The surface covered by this antibody Fv lay on an anti-sigma factor antagonist from Chloroflexota. It spanned helices and neighbouring loops, mixing acidic side chains with nonpolar valine, alanine and leucine. All structures and binding outcomes here were computed by a model, and none was measured.

Target sequence: MAESIVNIEVEDLKRVELVKVNGRIDSSNAAEFDNVLKEVVGRKHNVVLEMSGVDYISSAGLRAMIALLRECKKHKGNVRLANPSERVVEVLALAGLDSLFDVYDSEAAAVGSF

Starting design: VH: QVQLQESGPGLVKPSETLSLTCTVSGFTSSGSLDHWVRQAPGKGLEWLGVIFRSGNAKYNTPFTSRLTISVDTSKNQFSLKLSSVTAADTAVYYCARSFGNSFSHWGQGTLVTVSS VL: EIVLTQSPDFQSVTPKEKVTITCRASQSVLTALHWYQQKPDQSPKLLIKHASTLQSGIPSRFSGSGSGTDFTLTINSLEAEDAATYYCQQNFFGIRTFGQGTKLEIK

Predicted starting complex, target first:
């Protein structure tokens, strides 16, 4: 049931893991989101989160993104956000976390930044 | 592309309220945020605050008691009201738009003078 | 509050010279540091975002470097049109602050 309100697709590209997320990341599915991100960072440390389809993210979801960033930075990698919605940007900004992530207005630009 | 234009009175008396409007036109990327920034004559830039389309706002600490920023999404406008002004509030006021936390677009600025 | 301190406050420069402006943050801002150019009676113009990414349309003679607390804006071969005031800006923890500015004048 929690899986039905979020959809996560992963593409394993040459230098980058591309994670496309759609739906709501709330307390009911944040653990699933975190587990996917942990699996992704186990393969590569340059990650793009394509978030145009994310209309809400909880504090637990934000913690999963921060954990991903920390692990990527530990291995000289990074996390880029592509196309975050106005709502996601607002949530990040209100939490004081918007500065942690570089934001791109296309998936291609975010991938190309690596 | 995106254009921002400040409007409002150029002269405000001490103790009164400074009121400005920014009109936004052109294409808008999702994830852009709207801000007010000011610059006193001969001085540097000072960020005042940000407004979200939800109506929530965040203000620079010195201004939290005097500043209100609001949005009218139906008119593509956002506004600033700064109460109890003094001569120290004389500045060029800019509206600006950020994407990815940098200010990519700026209005031309409007000088507001606080004087008797 | 994160304070940004630029150096120098003022520099008189000769065309074709390499110019370096520094910005130091009072605490780490990671790479959340941006550079602006402002000419007299004009609005600021974004030059460099995220410490080192050149904004579209900005000449390649401009570059940025640094992370954490120490950042540098470099103009590799100064043009007369680069006479302006330069500002760094950070947005770590959601409050934006600017450096005090560095004014470049042409000799």
């Amino acid at each position: 049931m929690a899986e039905s309100i979020v959809n996560i697709e992963v593409e394993d590209l040459k230098r980058v893991e591309l994670v496309k997320v759609n739906g709501r990341i709330d307390s009911s599915n944040a653990a699933e989101f975190d587990n996917v991100l942990k699996e992704v960072v186990g393969r590569k440390h340059n990650v793009v989160l394509e978030m145009s389809g994310v209309d809400y993210i909880s504090s637990a979801g934000l913690r999963a993104m921060i954990a991903l960033l920390r692990e990527c930075k530990k291995h000289k990698g990074n996390v880029r956000l592509a196309n975050p919605s106005e709502r996601v940007v607002e949530v990040l900004a209100l939490a004081g976390l918007d500065s942690l992530f570089d934001v791109y207005d296309s998936e291609a630009a975010a991938v190309g930044s690596f | 592309q995106v254009q921002l234009q400040e409007s409002g009175p150029g002269l405000v008396k001490p103790s009164e309220t400074l009121s400005l409007t920014c009109t936004v036109s052109g294409f808008t990327s999702s994830g852009s945020l709207d801000h007010w920034v000011r610059q006193a004559p001969g001085k540097g830039l000072e960020w005042l605050g940000v407004i979200f389309r939800s109506g929530n706002a965040k203000y620079n600490t010195p201004f939290t008691s005097r500043l209100t920023i609001s949005v009218d999404t139906s008119k593509n406008q956002f506004s600033l009201k700064l109460s109890s002004v003094t001569a120290a509030d004389t500045a060029v006021y800019y509206c600006a738009r950020s994407f990815g936390n940098s200010f990519s677009h700026w209005g031309q600025g409007t000088l507001v003078t606080v004087s008797s | 509050e994160i304070v940004l301190t630029q150096s120098p406050d003022f520099q008189s420069v000769t065309p074709k010279e390499k110019v370096t402006i520094t910005c130091r943050a009072s605490q780490s801002v990671l790479t959340a540091l941006h550079w602006y150019q402002q000419k007299p009676d004009q609005s600021p113009k974004l030059l460099i975002k995220h410490a080192s990414t050149l904004q579209s349309g900005i000449p390649s003679r401009f570059s940025g470097s640094g992370s954490g607390t120490d950042f540098t804006l470099t103009i590799n071969s100064l043009e007369a049109e680069d006479a302006a005031t330069y500002y760094c800006q950070q947005n770590f923890f959601g409050i934006r602050t600017f450096g005090q500015g560095t004014k470049l004048e042409i000799k």

Numbering runs sequentially along each chain. Binder residues are marked VH or VL, and unmarked residues belong to the target. Each variant was made from, and compared with, the best design so far, and its changes were discarded unless described as kept.

The first variant changed VH Phe99 to Arg and VL Phe93 to Gln, and predicted affinity was far lower. The VH ring had rested against target Val103, Tyr104 and Asp105, while the VL ring only grazed Gly96 and Ser99. Losing the VH packing was a plausible cause, but the variant could not be placed reliably on the target.

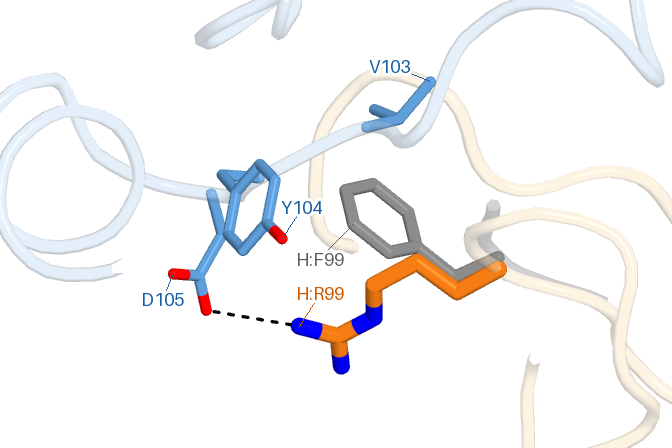
VH Phe99 to Arg beside target Val103, Tyr104 and Asp105, with the old side chain gray, the new one orange and target residues blue. Here and below, any dashes link polar atoms that lie close in one sampled model; the discussion ignores those that don't recur across predictions.

Changing VH Ser54 to Lys was predicted to weaken binding greatly. This CDR-H2 serine had hydrogen-bonded to target Glu90, and no dependable complex emerged with lysine. Although its charge complements glutamate, lysine was probably too long for the space.

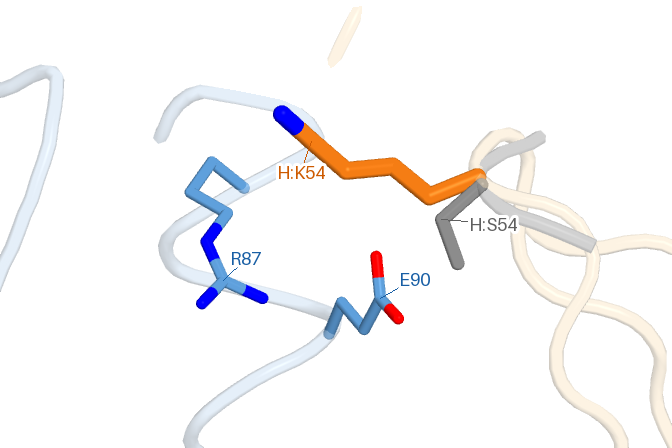
VH Ser54 to Lys, laid onto the earlier pose, near target Arg87 and Glu90.

With VH Gly31 to Pro, VH Lys58 to Arg and VL Ala51 to Val, predicted binding was sharply reduced. The two VH residues had touched the target lightly, and the VL alanine had no steady contact. Proline may have strained CDR-H1, but the binding arrangement was uncertain and no change was isolated.

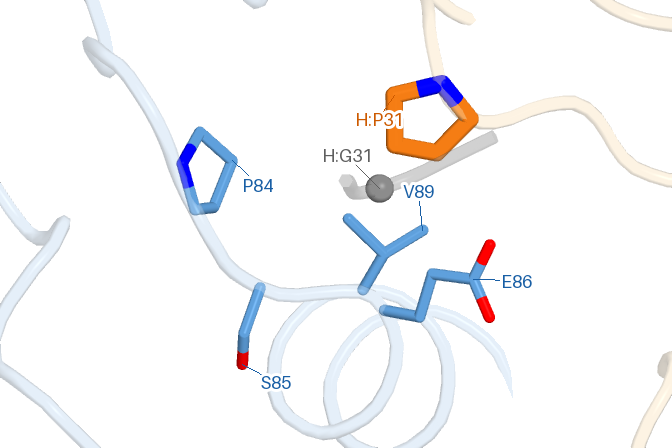
VH Gly31 to Pro beside target Pro84, Ser85, Glu86 and Val89.

VH Asn101 to Thr gave higher predicted affinity and was kept. In CDR-H3, threonine still lay against target Asp98 but lacked asparagine's hydrogen bond to its backbone. Elsewhere, VH Ser30 gained contact with Ser85, so a small resettling of the interface may have outweighed the lost bond.

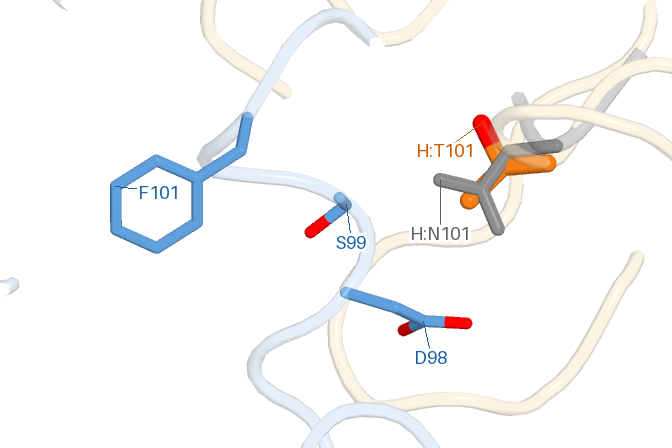
VH Asn101 to Thr near target Asp98, Ser99 and Phe101.

For VH Lys58 to Trp, VH Phe99 to Ile and VL Ala32 to Asn, the predicted effect was strongly negative. In the best design so far, the lysine hydrogen-bonded to the backbone of target Ala93, and the alanine met Ser99. The variant had no reliable placement. Both replacements of VH Phe99 had now fared badly, suggesting that its ring mattered, though neither came alone.

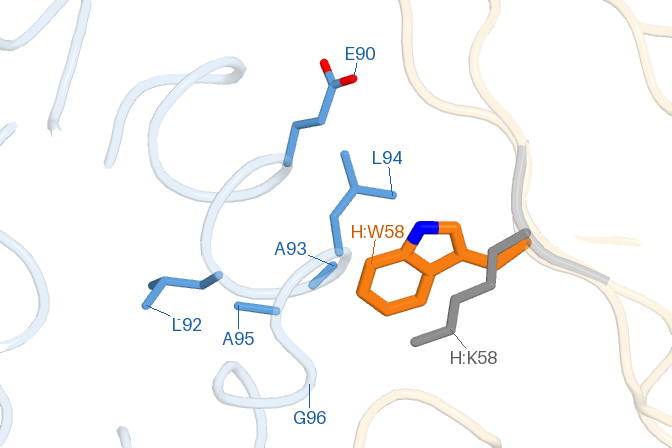
VH Lys58 to Trp, laid onto the earlier pose, near target Glu90 and Leu92 through Gly96.

Combining VH Gly31 to Arg, VH Phe52 to Leu and VH Gly100 to Gln lowered predicted affinity. The arginine formed a salt bridge with target Asp98, and the glutamine reached Ser99. Leucine retained the ring's contacts with Glu90 and Leu94 but lost Ala93. The binder also sat differently, so the new contacts were not simple additions to the old interface.

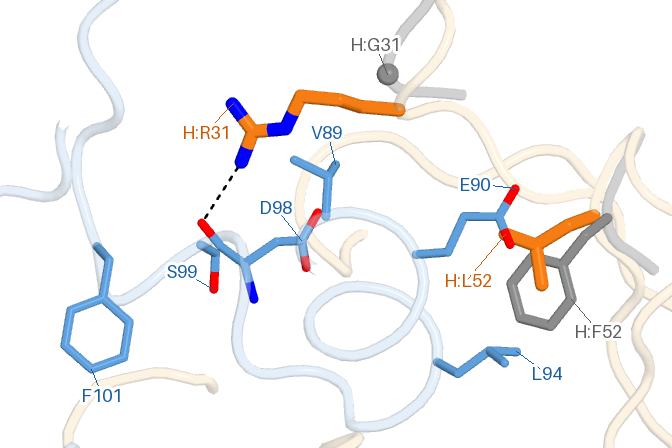
VH Phe52 to Leu and VH Gly31 to Arg, with the old binder laid onto the new pose, near target Val89, Glu90, Leu94 and Asp98.

Predicted binding was greatly reduced by VH Ser30 to His, VH Lys58 to Phe and VL His50 to Asn. The original residues had hydrogen-bonded to the target's Pro84 backbone, Ala93 backbone and Asp102, respectively. Disturbing these bonds together may have been costly, but no trustworthy structure showed what replaced them.

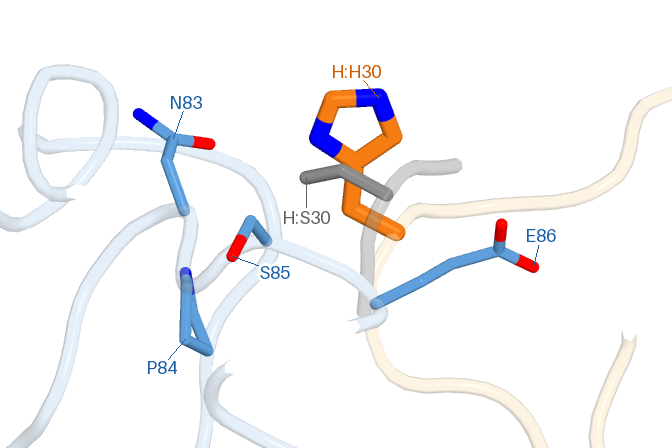
VH Ser30 to His beside target Asn83 through Glu86.

VH Gly31 to Ala with VH Ser104 to Val was predicted to strengthen binding, and both were kept. Alanine preserved light contact with target Pro84 and Val89 and also brushed Val103, a nonpolar setting that suits a methyl group. VH position 104 had no steady contact before or after, though an indirect contribution remained possible.

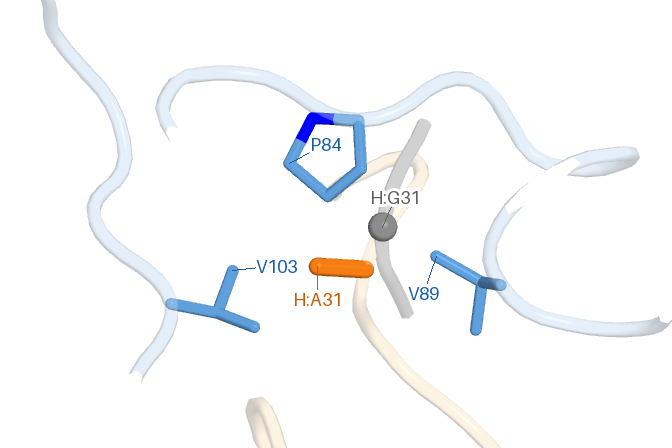
VH Gly31 to Ala among target Pro84, Val89 and Val103.

Changing VL Phe93 to Gly left predicted binding essentially unchanged. Both residues only skimmed target Gly96 and Ser99, suggesting that this CDR-L3 ring contributed little.

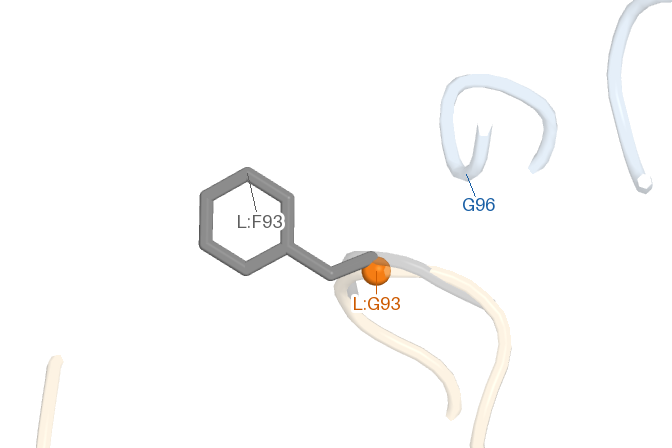
VL Phe93 to Gly near target Gly96.

Next door, VL Phe92 to Tyr had a roughly neutral predicted effect. Phenylalanine had leaned on target Leu100, whereas tyrosine made no lasting contact, so that packing appeared dispensable.

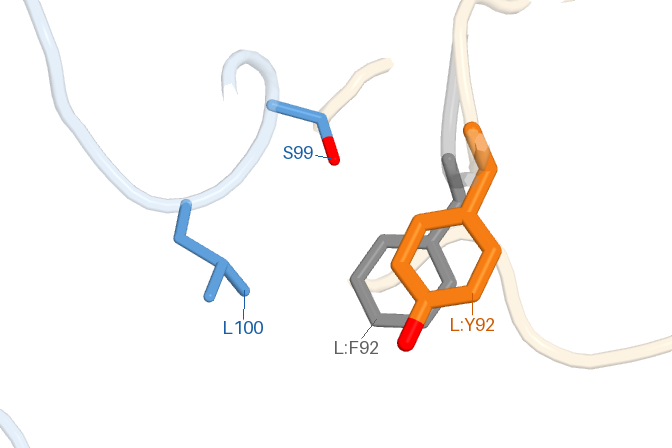
VL Phe92 to Tyr near target Ser99 and Leu100.

Pairing VL Phe92 to Ser with VL Gly94 to Asn reduced predicted binding. Serine lost target Leu100, while asparagine settled against Leu94 and hydrogen-bonded to its backbone. Since tyrosine had lost Leu100 harmlessly, the cost more likely came from removing the ring altogether or from replacing a flexible glycine.

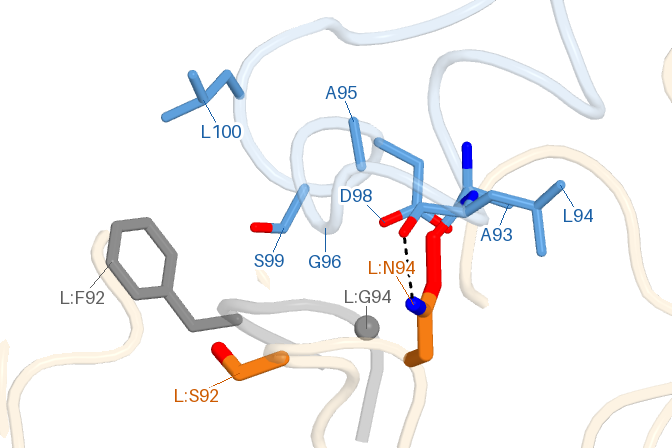
VL Gly94 to Asn and VL Phe92 to Ser near target Leu94, Ser99 and Leu100.

After VL Arg96 to Lys, predicted affinity was about the same. Lysine retained the positive charge but lost the salt bridge to target Asp98, implying that the bridge itself was not essential.

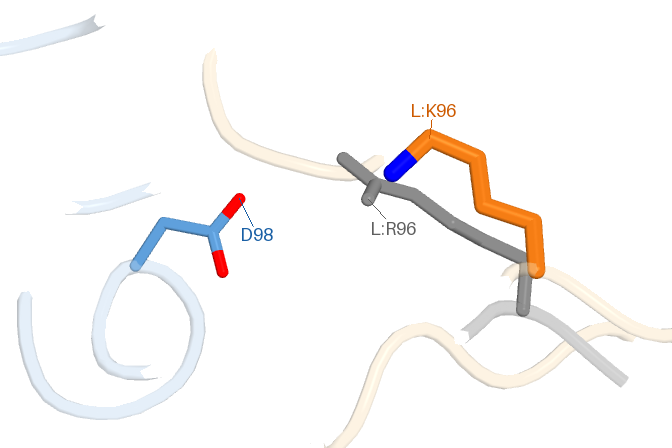
VL Arg96 to Lys near target Asp98.

VH Ala31 to Arg had a large negative predicted effect. Arginine pressed against target Pro84, Val89 and Val103 and formed a salt bridge with Asp105. However, VH Ser30 lost its hold on the Pro84 backbone and Ser85, and VH Phe99 lost Val103. The long side chain apparently gained its contacts by displacing more useful ones.

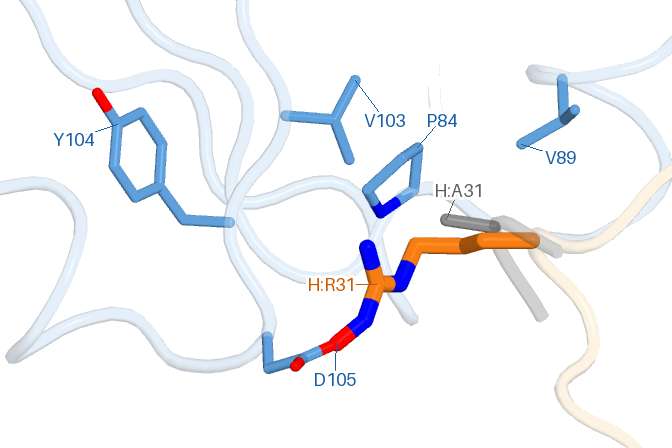
VH Ala31 to Arg among target Pro84, Val89, Val103, Tyr104 and Asp105.

With VH Ser54 to Thr and VL Asn91 to Gly, predicted affinity was much lower. Threonine preserved the hydrogen bond to target Glu90 and added packing there, as did VH Asn56, while VL Phe92 gained Ser99. Glycine, like asparagine, only grazed Asp98 and Ser99. These contacts did not explain the loss.

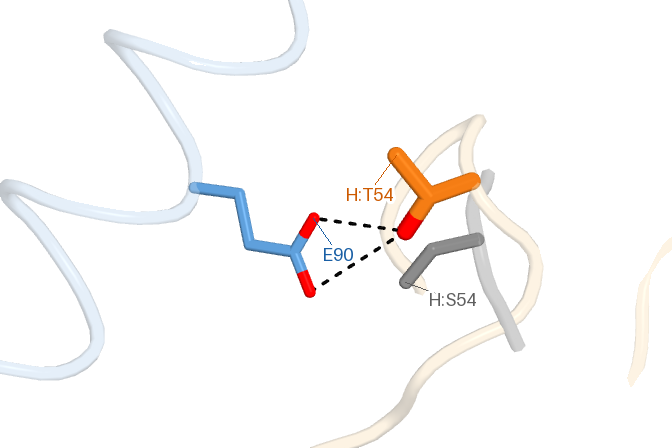
VH Ser54 to Thr beside target Glu90.

On its own, VL Asn91 to Arg was predicted to weaken binding severely. Arginine replaced light contacts with a salt bridge to target Asp98 and hydrogen bonds involving Ala93 and Ser99. The contacts again gave no explanation, though burying a large charged group may have cost more than it returned.

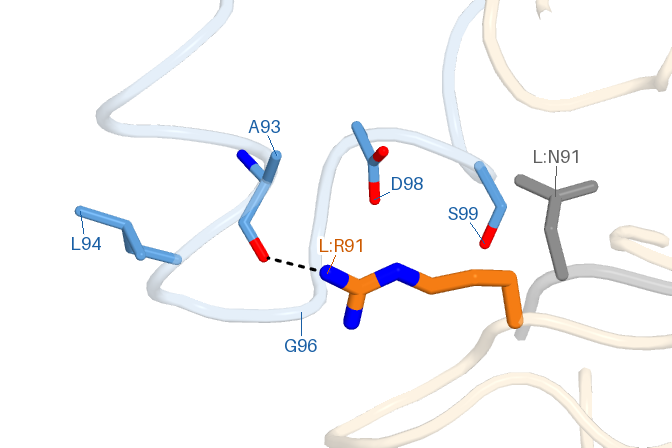
VL Asn91 to Arg near target Ala93, Asp98 and Ser99.

Changing VH Arg53 to Glu greatly reduced predicted binding. Both side chains lay against target Glu86, but a salt bridge became a close pair of negative charges. Exchanging attraction for repulsion was the likely cause.

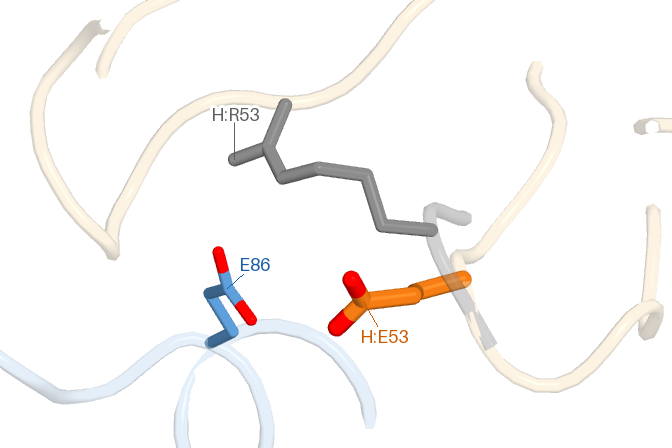
VH Arg53 to Glu beside target Glu86.

Together, VH Ser98 to Thr, VL Thr31 to Asp and VL Ala32 to Val improved predicted binding, and all were kept. Valine stayed against target Ser99, which gained hydrogen bonds from VL Asn91 and packing from VL Phe92. This tighter fit may have outweighed the new aspartate's closeness to Asp102 and the loss of VH Thr101's contact with Asp98. VH position 98 made no steady contact, and no single change could be credited.

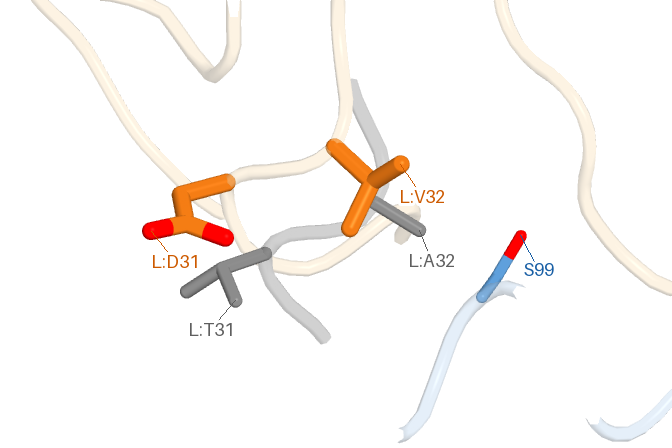
VL Ala32 to Val and VL Thr31 to Asp near target Ser99.

That variant was the best overall, with far higher predicted affinity than the start and a confidently modelled interface. It carried VH Ala31, VH Thr98, VH Thr101, VH Val104, VL Asp31 and VL Val32.

Final design: VH: QVQLQESGPGLVKPSETLSLTCTVSGFTSSASLDHWVRQAPGKGLEWLGVIFRSGNAKYNTPFTSRLTISVDTSKNQFSLKLSSVTAADTAVYYCARTFGTSFVHWGQGTLVTVSS VL: EIVLTQSPDFQSVTPKEKVTITCRASQSVLDVLHWYQQKPDQSPKLLIKHASTLQSGIPSRFSGSGSGTDFTLTINSLEAEDAATYYCQQNFFGIRTFGQGTKLEIK

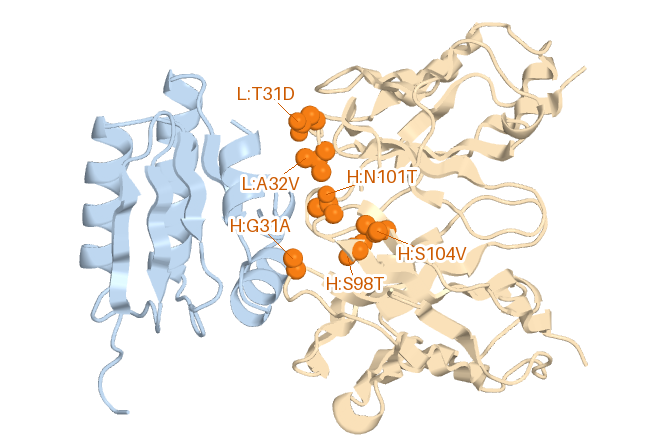
The whole final complex, with the target pale blue, the binder pale orange and side chains that differ from the start as orange spheres.

Along the target's Glu86 to Leu94 stretch, the predictions favored a positive VH Arg53 facing Glu86 and short polar side chains, VH Ser54 and VH Asn56, at Glu90. Nonpolar packing came from VH Leu33 on Val89 and VH Phe52 on Ala93 and Leu94, with VH Phe99 covering the Val103 to Asp105 loop, although none of these three was tested alone. The favored design also had small residues at VH positions 30 and 31, and surrounded target Ser99 with VL Val32, VL Asn91 and a ring at VL position 92. Glycine at VL position 93 and lysine at VL position 96 were tolerated. The predictions argued against an acid opposite Glu86, and against long positive side chains at VH position 31, VH position 54 or VL position 91, even where a target acid offered a salt bridge.